Biochemist: What surface does the binder cover on this bacterial DUF1499 domain-containing protein?

The target sequence is: MNAPRTRSLLIASLSLITAACAGTRPAQVGIQQAGLAACPSSPNCVSSDSSDSAHRVAPFVLNSPPAKAWKTVRAVVAALPDTQVVAASASRLHAESTSEIFGFVDDLELQLRPSQGLIAVRSASRLGYGDMGVNRRRVEELRAALIARGVVR

The starting 88-residue minibinder is: MAERIRLFLRLLQRGSYGERARELERLFRRAGDRENYRFVRRMRRLARRFAREAETADEAELEEYGREADRYIFELQRRFLAFVRRLR

Computed backbone of the complex, before any changes:
């Protein structure tokens, strides 16, 4: 079997399936919403607005002027692996992270809250039951990147 | 929660997850990758079992089925990435 031909067939197959699975955005997700949606009961959602420990993550605490932090957040999120920013405003950011194989989409949502000195965050899978810790890991990796750039603490 | 898990398990057997698994099975077969071929066949047998059993399962059983299905999906992803690396 010729390796270049095999790779092309694999990539083409994966792309078609990934596109089909990525098609549906939940109605409560997106920058048009006033705030971050609550997590559903499934263990594939984390949110800084959640009161229960199973879904809770810490918000990002600002360590720089809000506008500077927000500009950095938009750049860092856009650079995350397998992640695409699909909508942004002065205070909201929505990105989609797509799994390499099955094309599952996780929604990453951020809200700048200057009066509270923080950025609220939600990361949630559209499909499946659990996420093997992926959404929490994404939030913590983002936190680490923002800390490294000095905009959050 | 129970209805969300039942939907997930049905999709694993017949829906988008099932279609992807069937494509990967054919791919591994054509490539002669016996280990991954057998893994996908095992996953598909599990999907049929879960689809059958989920209709009468209680909440604890459904949560266990959901966790096991998640493990298979994530493991198949790891196996596929390793397979792709061997082609390079």
């Amino acid at each position: 079997m010729n390796a270049p031909r095999t790779r092309s067939l694999l990539i083409a197959s994966l792309s078609l399936i990934t596109a089909a699975c990525a098609g549906t955005r939940p109605a409560q997700v997106g920058i048009q919403q006033a705030g971050l949606a609550a997590c559903p009961s499934s263990p594939n959602c984390v949110s800084s607005d959640s009161s229960d420990s199973a879904h809770r993550v810490a918000p990002f605490v600002l360590n720089s002027p809000p506008a500077k932090a927000w500009k950095t957040v938009r750049a860092v999120v856009a650079a995350l692996p397998d992640t695409q920013v699909v909508a942004a405003s002065a205070s909201r950011l929505h990105a989609e992270s797509t799994s390499e194989i099955f094309g599952f989409v996780d929604d990453l949502e951020l809200q700048l809250r200057p009066s509270q000195g923080l950025i609220a965050v939600r990361s949630a899978s559209r499909l499946g039951y659990g996420d093997m810790g992926v959404n929490r890991r994404r939030v913590e990796e983002l936190r680490a990147a923002l800390i490294a750039r000095g905009v959050v603490r | 929660m129970a209805e969300r898990i039942r939907l997930f398990l049905r999709l694993l057997q017949r829906g988008s997850y099932g279609e992807r698994a069937r494509e990967l099975e054919r791919l591994f077969r054509r490539a002669g990758d016996r280990e991954n071929y057998r893994f996908v066949r095992r996953m598909r047998r599990l999907a049929r079992r879960f689809a059958r059993e989920a209709e009468t399962a209680d909440e604890a059983e459904l949560e266990e089925y959901g966790r096991e299905a998640d493990r298979y999906i994530f493991e198949l992803q790891r196996r596929f990435l390793a397979f792709v690396r061997r082609l390079r």

Structural biologist: The site spans the target's N-terminal helical region and several loops, with both nonpolar side chains and exposed backbone. Every structure here is a model, and every verdict on binding is computed rather than measured.

Biochemist: What does F8K do in the binder's first helix?

Structural biologist: Predicted affinity is essentially unchanged, so Phe8 stays. The starting design has no reliable placement on the target. Lys8 is modelled against target Phe104, Leu127 and Gly128, but these contacts bring no advantage.

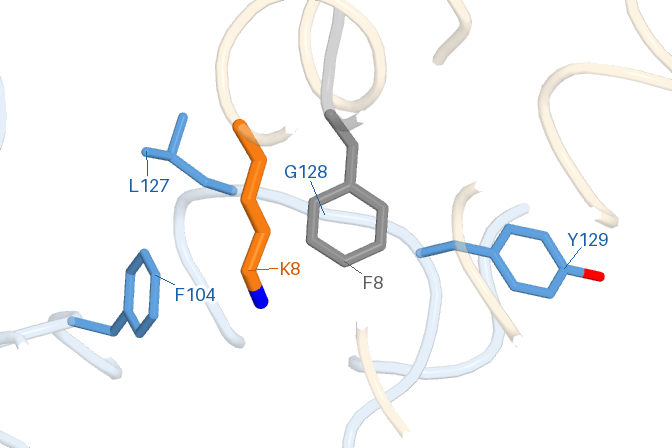
F8K beside target Phe104, Leu127 and Gly128, with the old side chain gray, the new one orange and target residues blue. Each close-up shows one of several predicted models, with close polar atoms joined by dashes; the description keeps to bonds found in a majority of the models.

Biochemist: And R20K and R30A in helix 2, with Q77E in helix 4?

Structural biologist: That mutant comes out about level in the prediction and is set aside. Neither it nor the baseline docks convincingly, leaving no contacts to compare.

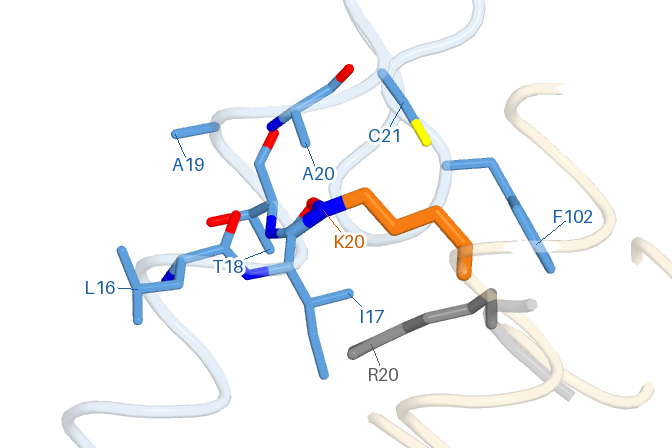
R20K with target Ile17, Thr18 and Phe102.

Biochemist: What about R67M, Q77E and V84L, all on helix 4?

Structural biologist: They are predicted to strengthen binding, and this becomes the baseline. A defined interface appears: Met67 lies against target Tyr129, Glu77 against target Ile101 and Phe102, and Leu84 against target Leu14. Methionine and leucine plausibly suit those largely nonpolar partners, though no single mutation can take the credit.

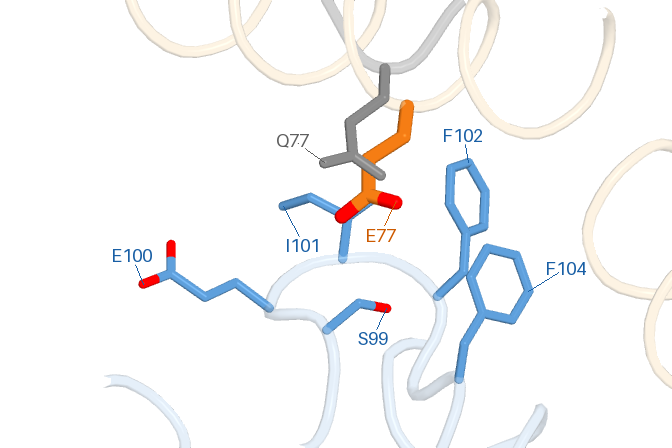
Q77E with target Ser99, Ile101 and Phe102.

Biochemist: How do M1G at the N-terminus, R20E, and D70E in helix 4 fare?

Structural biologist: Predicted affinity decreases sharply, and the baseline stands. There, Met1 touches target Ser41, Ser42 and Tyr129, while Arg20 hydrogen-bonds to the target backbone at Ile17 and Thr18, and Asp70 does so at Tyr129 and Gly130. The mutant has no dependable pose, and any of these mutations could be responsible.

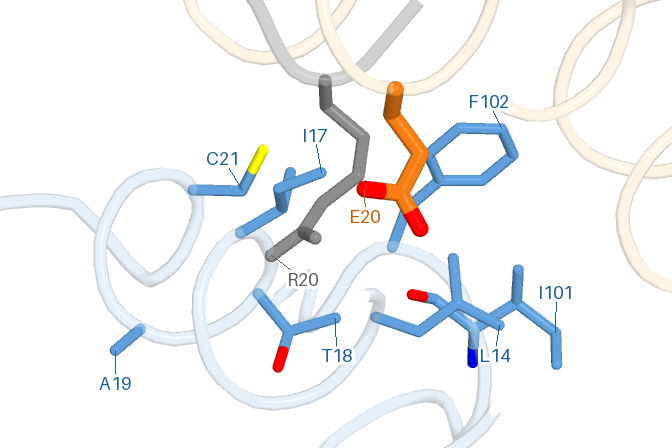
R20E with target Ile17, Thr18, Cys21 and Phe102.

Biochemist: And R20V with E77T?

Structural biologist: The pair comes out far behind in the prediction and is dropped. Arg20 and Glu77 both reach target Phe102, and without them the docking becomes uncertain. Short, branched replacements may not span the gap, and valine cannot supply arginine's side-chain hydrogen bonds.

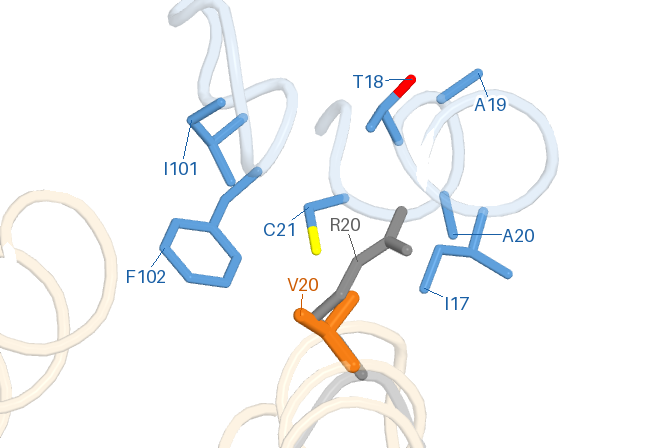
R20V laid onto the earlier design's pose, with target Ile17, Thr18 and Phe102.

Biochemist: What does S16P do alone?

Structural biologist: Predicted affinity increases, so Pro16 is kept. Ser16 only grazes target Ala20 and Cys21, whereas proline rests against that cysteine. Its ring may add nonpolar contact and stiffen the start of helix 2. The gain comes despite losses elsewhere, including Arg20's bond to the backbone of target Thr18.

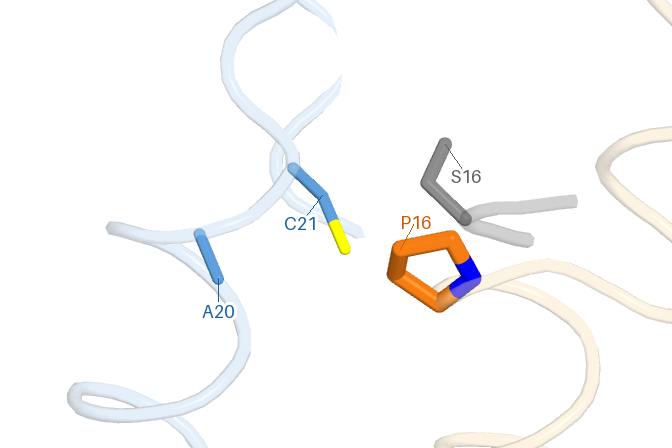
S16P with target Ala20 and Cys21.

Biochemist: What about L7Y in helix 1 and Y17Q in helix 2?

Structural biologist: This mutant comes out far ahead in the prediction and becomes the baseline. Leu7 has no lasting contact, but Tyr7 reaches target Leu127, which the old Tyr17 touches. Gln17 gives up that contact, stays against target Phe102 and Phe104, and hydrogen-bonds to the target backbone at Phe102 as well as Cys21. Binder Glu63 also gains a bond to target Tyr129. The mutations may divide the work between packing and backbone recognition, but neither is tested alone.

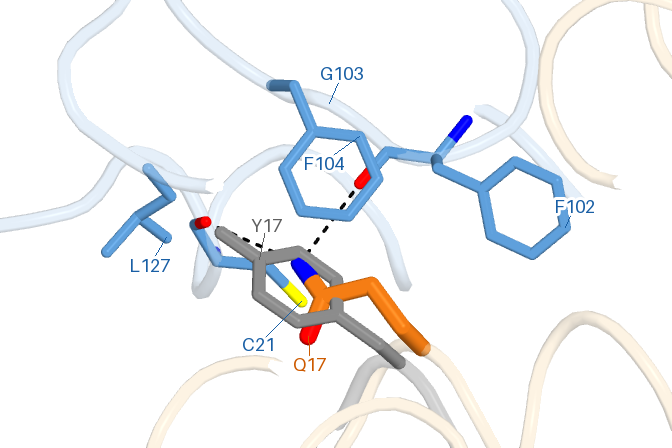
Y17Q with target Cys21, Phe102, Phe104 and Leu127.

Biochemist: And R14E in helix 1, R71Y in helix 4 and R88Q at the C-terminus?

Structural biologist: They are predicted to weaken binding greatly and are discarded. Arg71 lies along target Met132, which Tyr71 hardly reaches, and Arg20 loses a bond to target Thr18. Binder positions 14 and 88 make no persistent contact either way. Removing three arginines also shifts the charge considerably, but the contacts alone don't explain so large a drop.

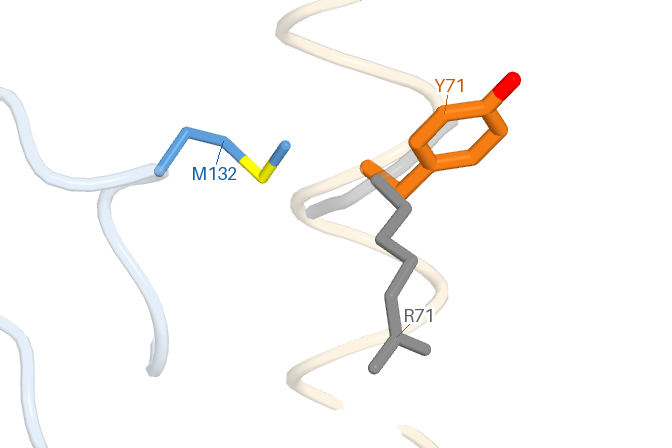
R71Y with target Met132.

Biochemist: What happens with F50R in helix 3?

Structural biologist: Predicted affinity decreases, so Phe50 remains. Neither side chain engages the target, yet hydrogen bonds to target Asn44, Thr18 and Tyr129 disappear. The effect is presumably indirect: phenylalanine may help hold the binder's helices in position.

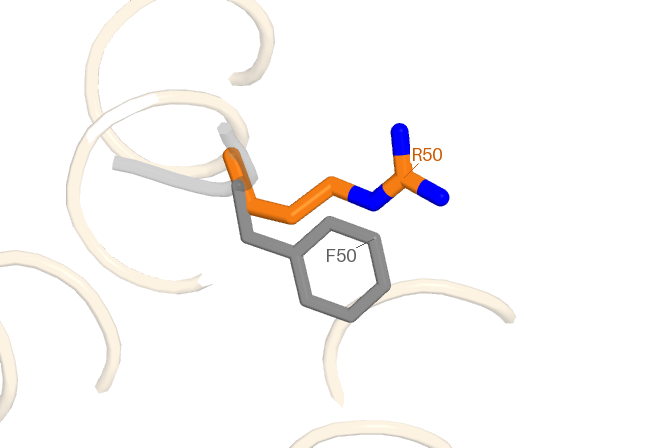
F50R, with no target residue close enough to draw.

Biochemist: How about R4Q in helix 1, Q17S, and F80I in helix 4?

Structural biologist: The mutant falls far behind in the prediction and is not kept. In the baseline, Arg4 hydrogen-bonds to target Asn44 and the backbone of target Ser125 and Gly128, Gln17 meets target Phe102 and Phe104, and Phe80 covers target Leu14 and Ile101. All three replacements are smaller, which may explain why no credible pose remains.

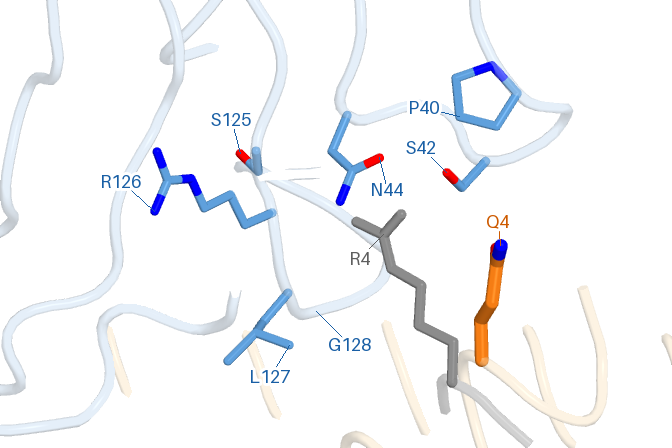
R4Q with target Asn44, Ser125 and Gly128.

Biochemist: And R20K with D70G?

Structural biologist: Predicted binding holds about steady, and the baseline is unchanged. Lys20 stays against target Ile101 and Phe102 but lacks arginine's hydrogen bonds. Gly70 loses aspartate's bonds to the backbone of target Tyr129 and Gly130. Those bonds seem dispensable here, or are offset by new packing from binder Met1 and Arg4.

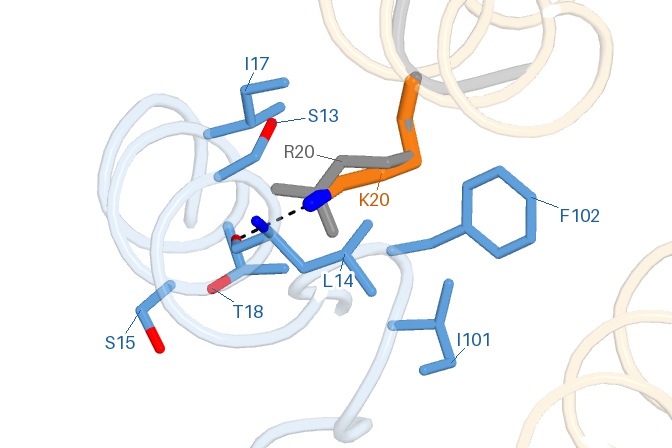
R20K with target Ile17, Ile101 and Phe102.

Biochemist: What about R30L with D70K?

Structural biologist: Predicted affinity decreases steeply, so neither is retained. Arg30 only brushes target Leu10, and Leu30 finds no stable partner. Lys70 still touches target Gly130 but loses the backbone bonds. Since the glycine mutant tolerates that loss, lysine's charge or bulk, or the mutation at position 30, is a likelier cause.

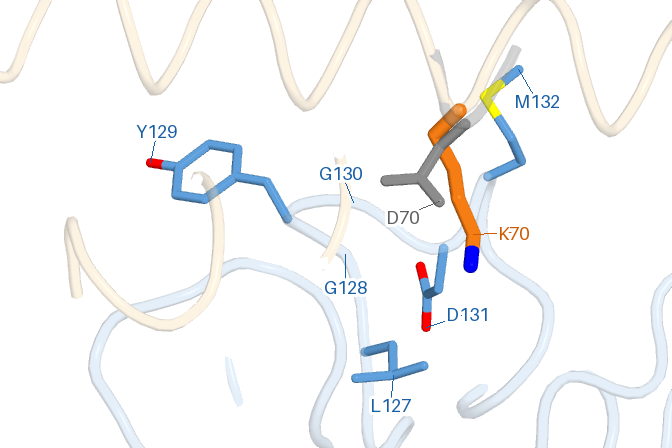
D70K with target Tyr129, Gly130 and Met132.

Biochemist: And R20K and L24I in helix 2, with R88Q?

Structural biologist: Together they are predicted to strengthen binding, and all enter the baseline. Lys20 here preserves arginine's bonds to target Thr18 and the backbone of target Leu14 and Ile101, while adding contact with target Ile17. Position 24 switches from target Leu14 to Phe102, and Gln88 reaches target Arg7, which arginine might repel. Glu77 gains bonds to the target backbone at Ile101 and Phe102. R20K and R88Q also occur in mutants that bring no gain, so the combination may matter.

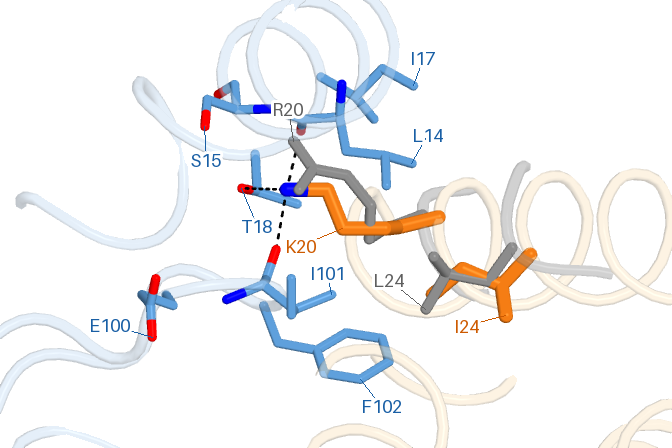
R20K and L24I with target Leu14, Thr18, Ile101 and Phe102.

Biochemist: What of Q17S with G66L and F74L in helix 4?

Structural biologist: That comes out far behind in the prediction and is rejected. The binder no longer settles into a clear position. Serine may be too short to replace Gln17, and leucine may not match Phe74's coverage of target Asp131, Met132 and Val134. Gly66 just skims target Tyr129, so leucine there could crowd it.

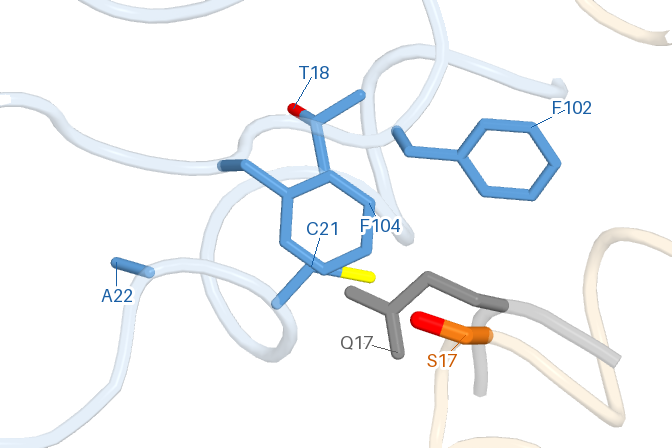
Q17S with target Cys21, Phe102 and Phe104.

Biochemist: And Q17L with L81F and L84I in helix 4?

Structural biologist: These are predicted to weaken binding, so the baseline stays. Leu17 keeps contact with target Phe102 and Phe104 but cannot make glutamine's backbone bond. Phe81 meets target Glu100 and Ile101 just as leucine does. Leu84 sits against target Arg7, Leu10 and Ile11, whereas Ile84 scarcely reaches the last of these. Either loss could contribute.

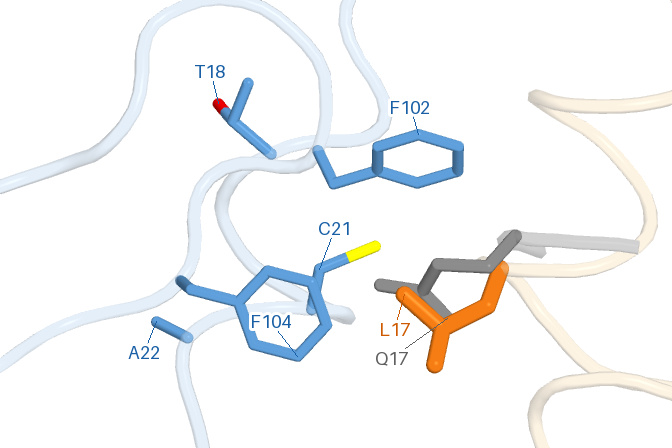
Q17L with target Cys21, Phe102 and Phe104.

Biochemist: Which design is best overall?

Structural biologist: The one carrying L7Y, S16P, Y17Q, R20K, L24I, R67M, Q77E, V84L and R88Q. It comes out far ahead of the start in the prediction, with a confidently modelled interface.

Its sequence is: MAERIRYFLRLLQRGPQGEKAREIERLFRRAGDRENYRFVRRMRRLARRFAREAETADEAELEEYGMEADRYIFELERRFLAFLRRLQ

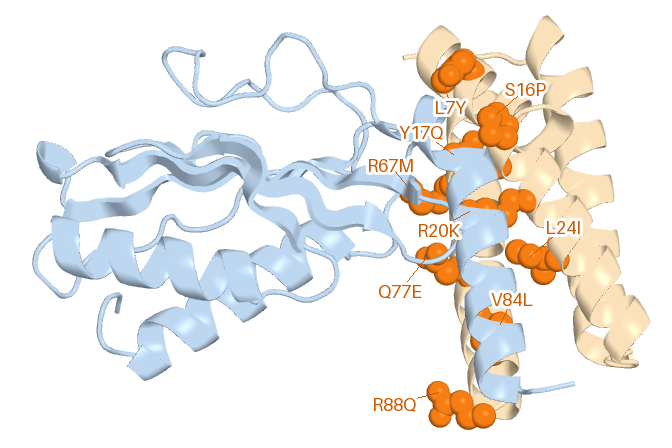
The whole final complex, with the target pale blue, the binder pale orange and side chains that differ from the start as orange spheres.

Biochemist: So what does this target want from a binder?

Structural biologist: The predictions favor nonpolar packing combined with hydrogen bonds to exposed backbone. Binder Ile24, Ile73 and Leu76 gather around target Phe102, Tyr7 covers target Leu127, Met67 and Phe74 follow the target's Tyr129 loop, and Pro16, Phe80 and Leu84 meet its N-terminal helical region. Long polar side chains supply backbone bonds: Arg4, Gln17, Glu77, and lysine or arginine at position 20. Binder position 70 appears to accept aspartate or glycine.

The predictions disfavor mutants that shrink binder positions 4, 74 or 80, or put serine or leucine at 17, glutamate or valine at 20, or lysine at 70, although these mutations all come in combinations. They also favor keeping Phe50 over arginine, even though it lies away from the interface.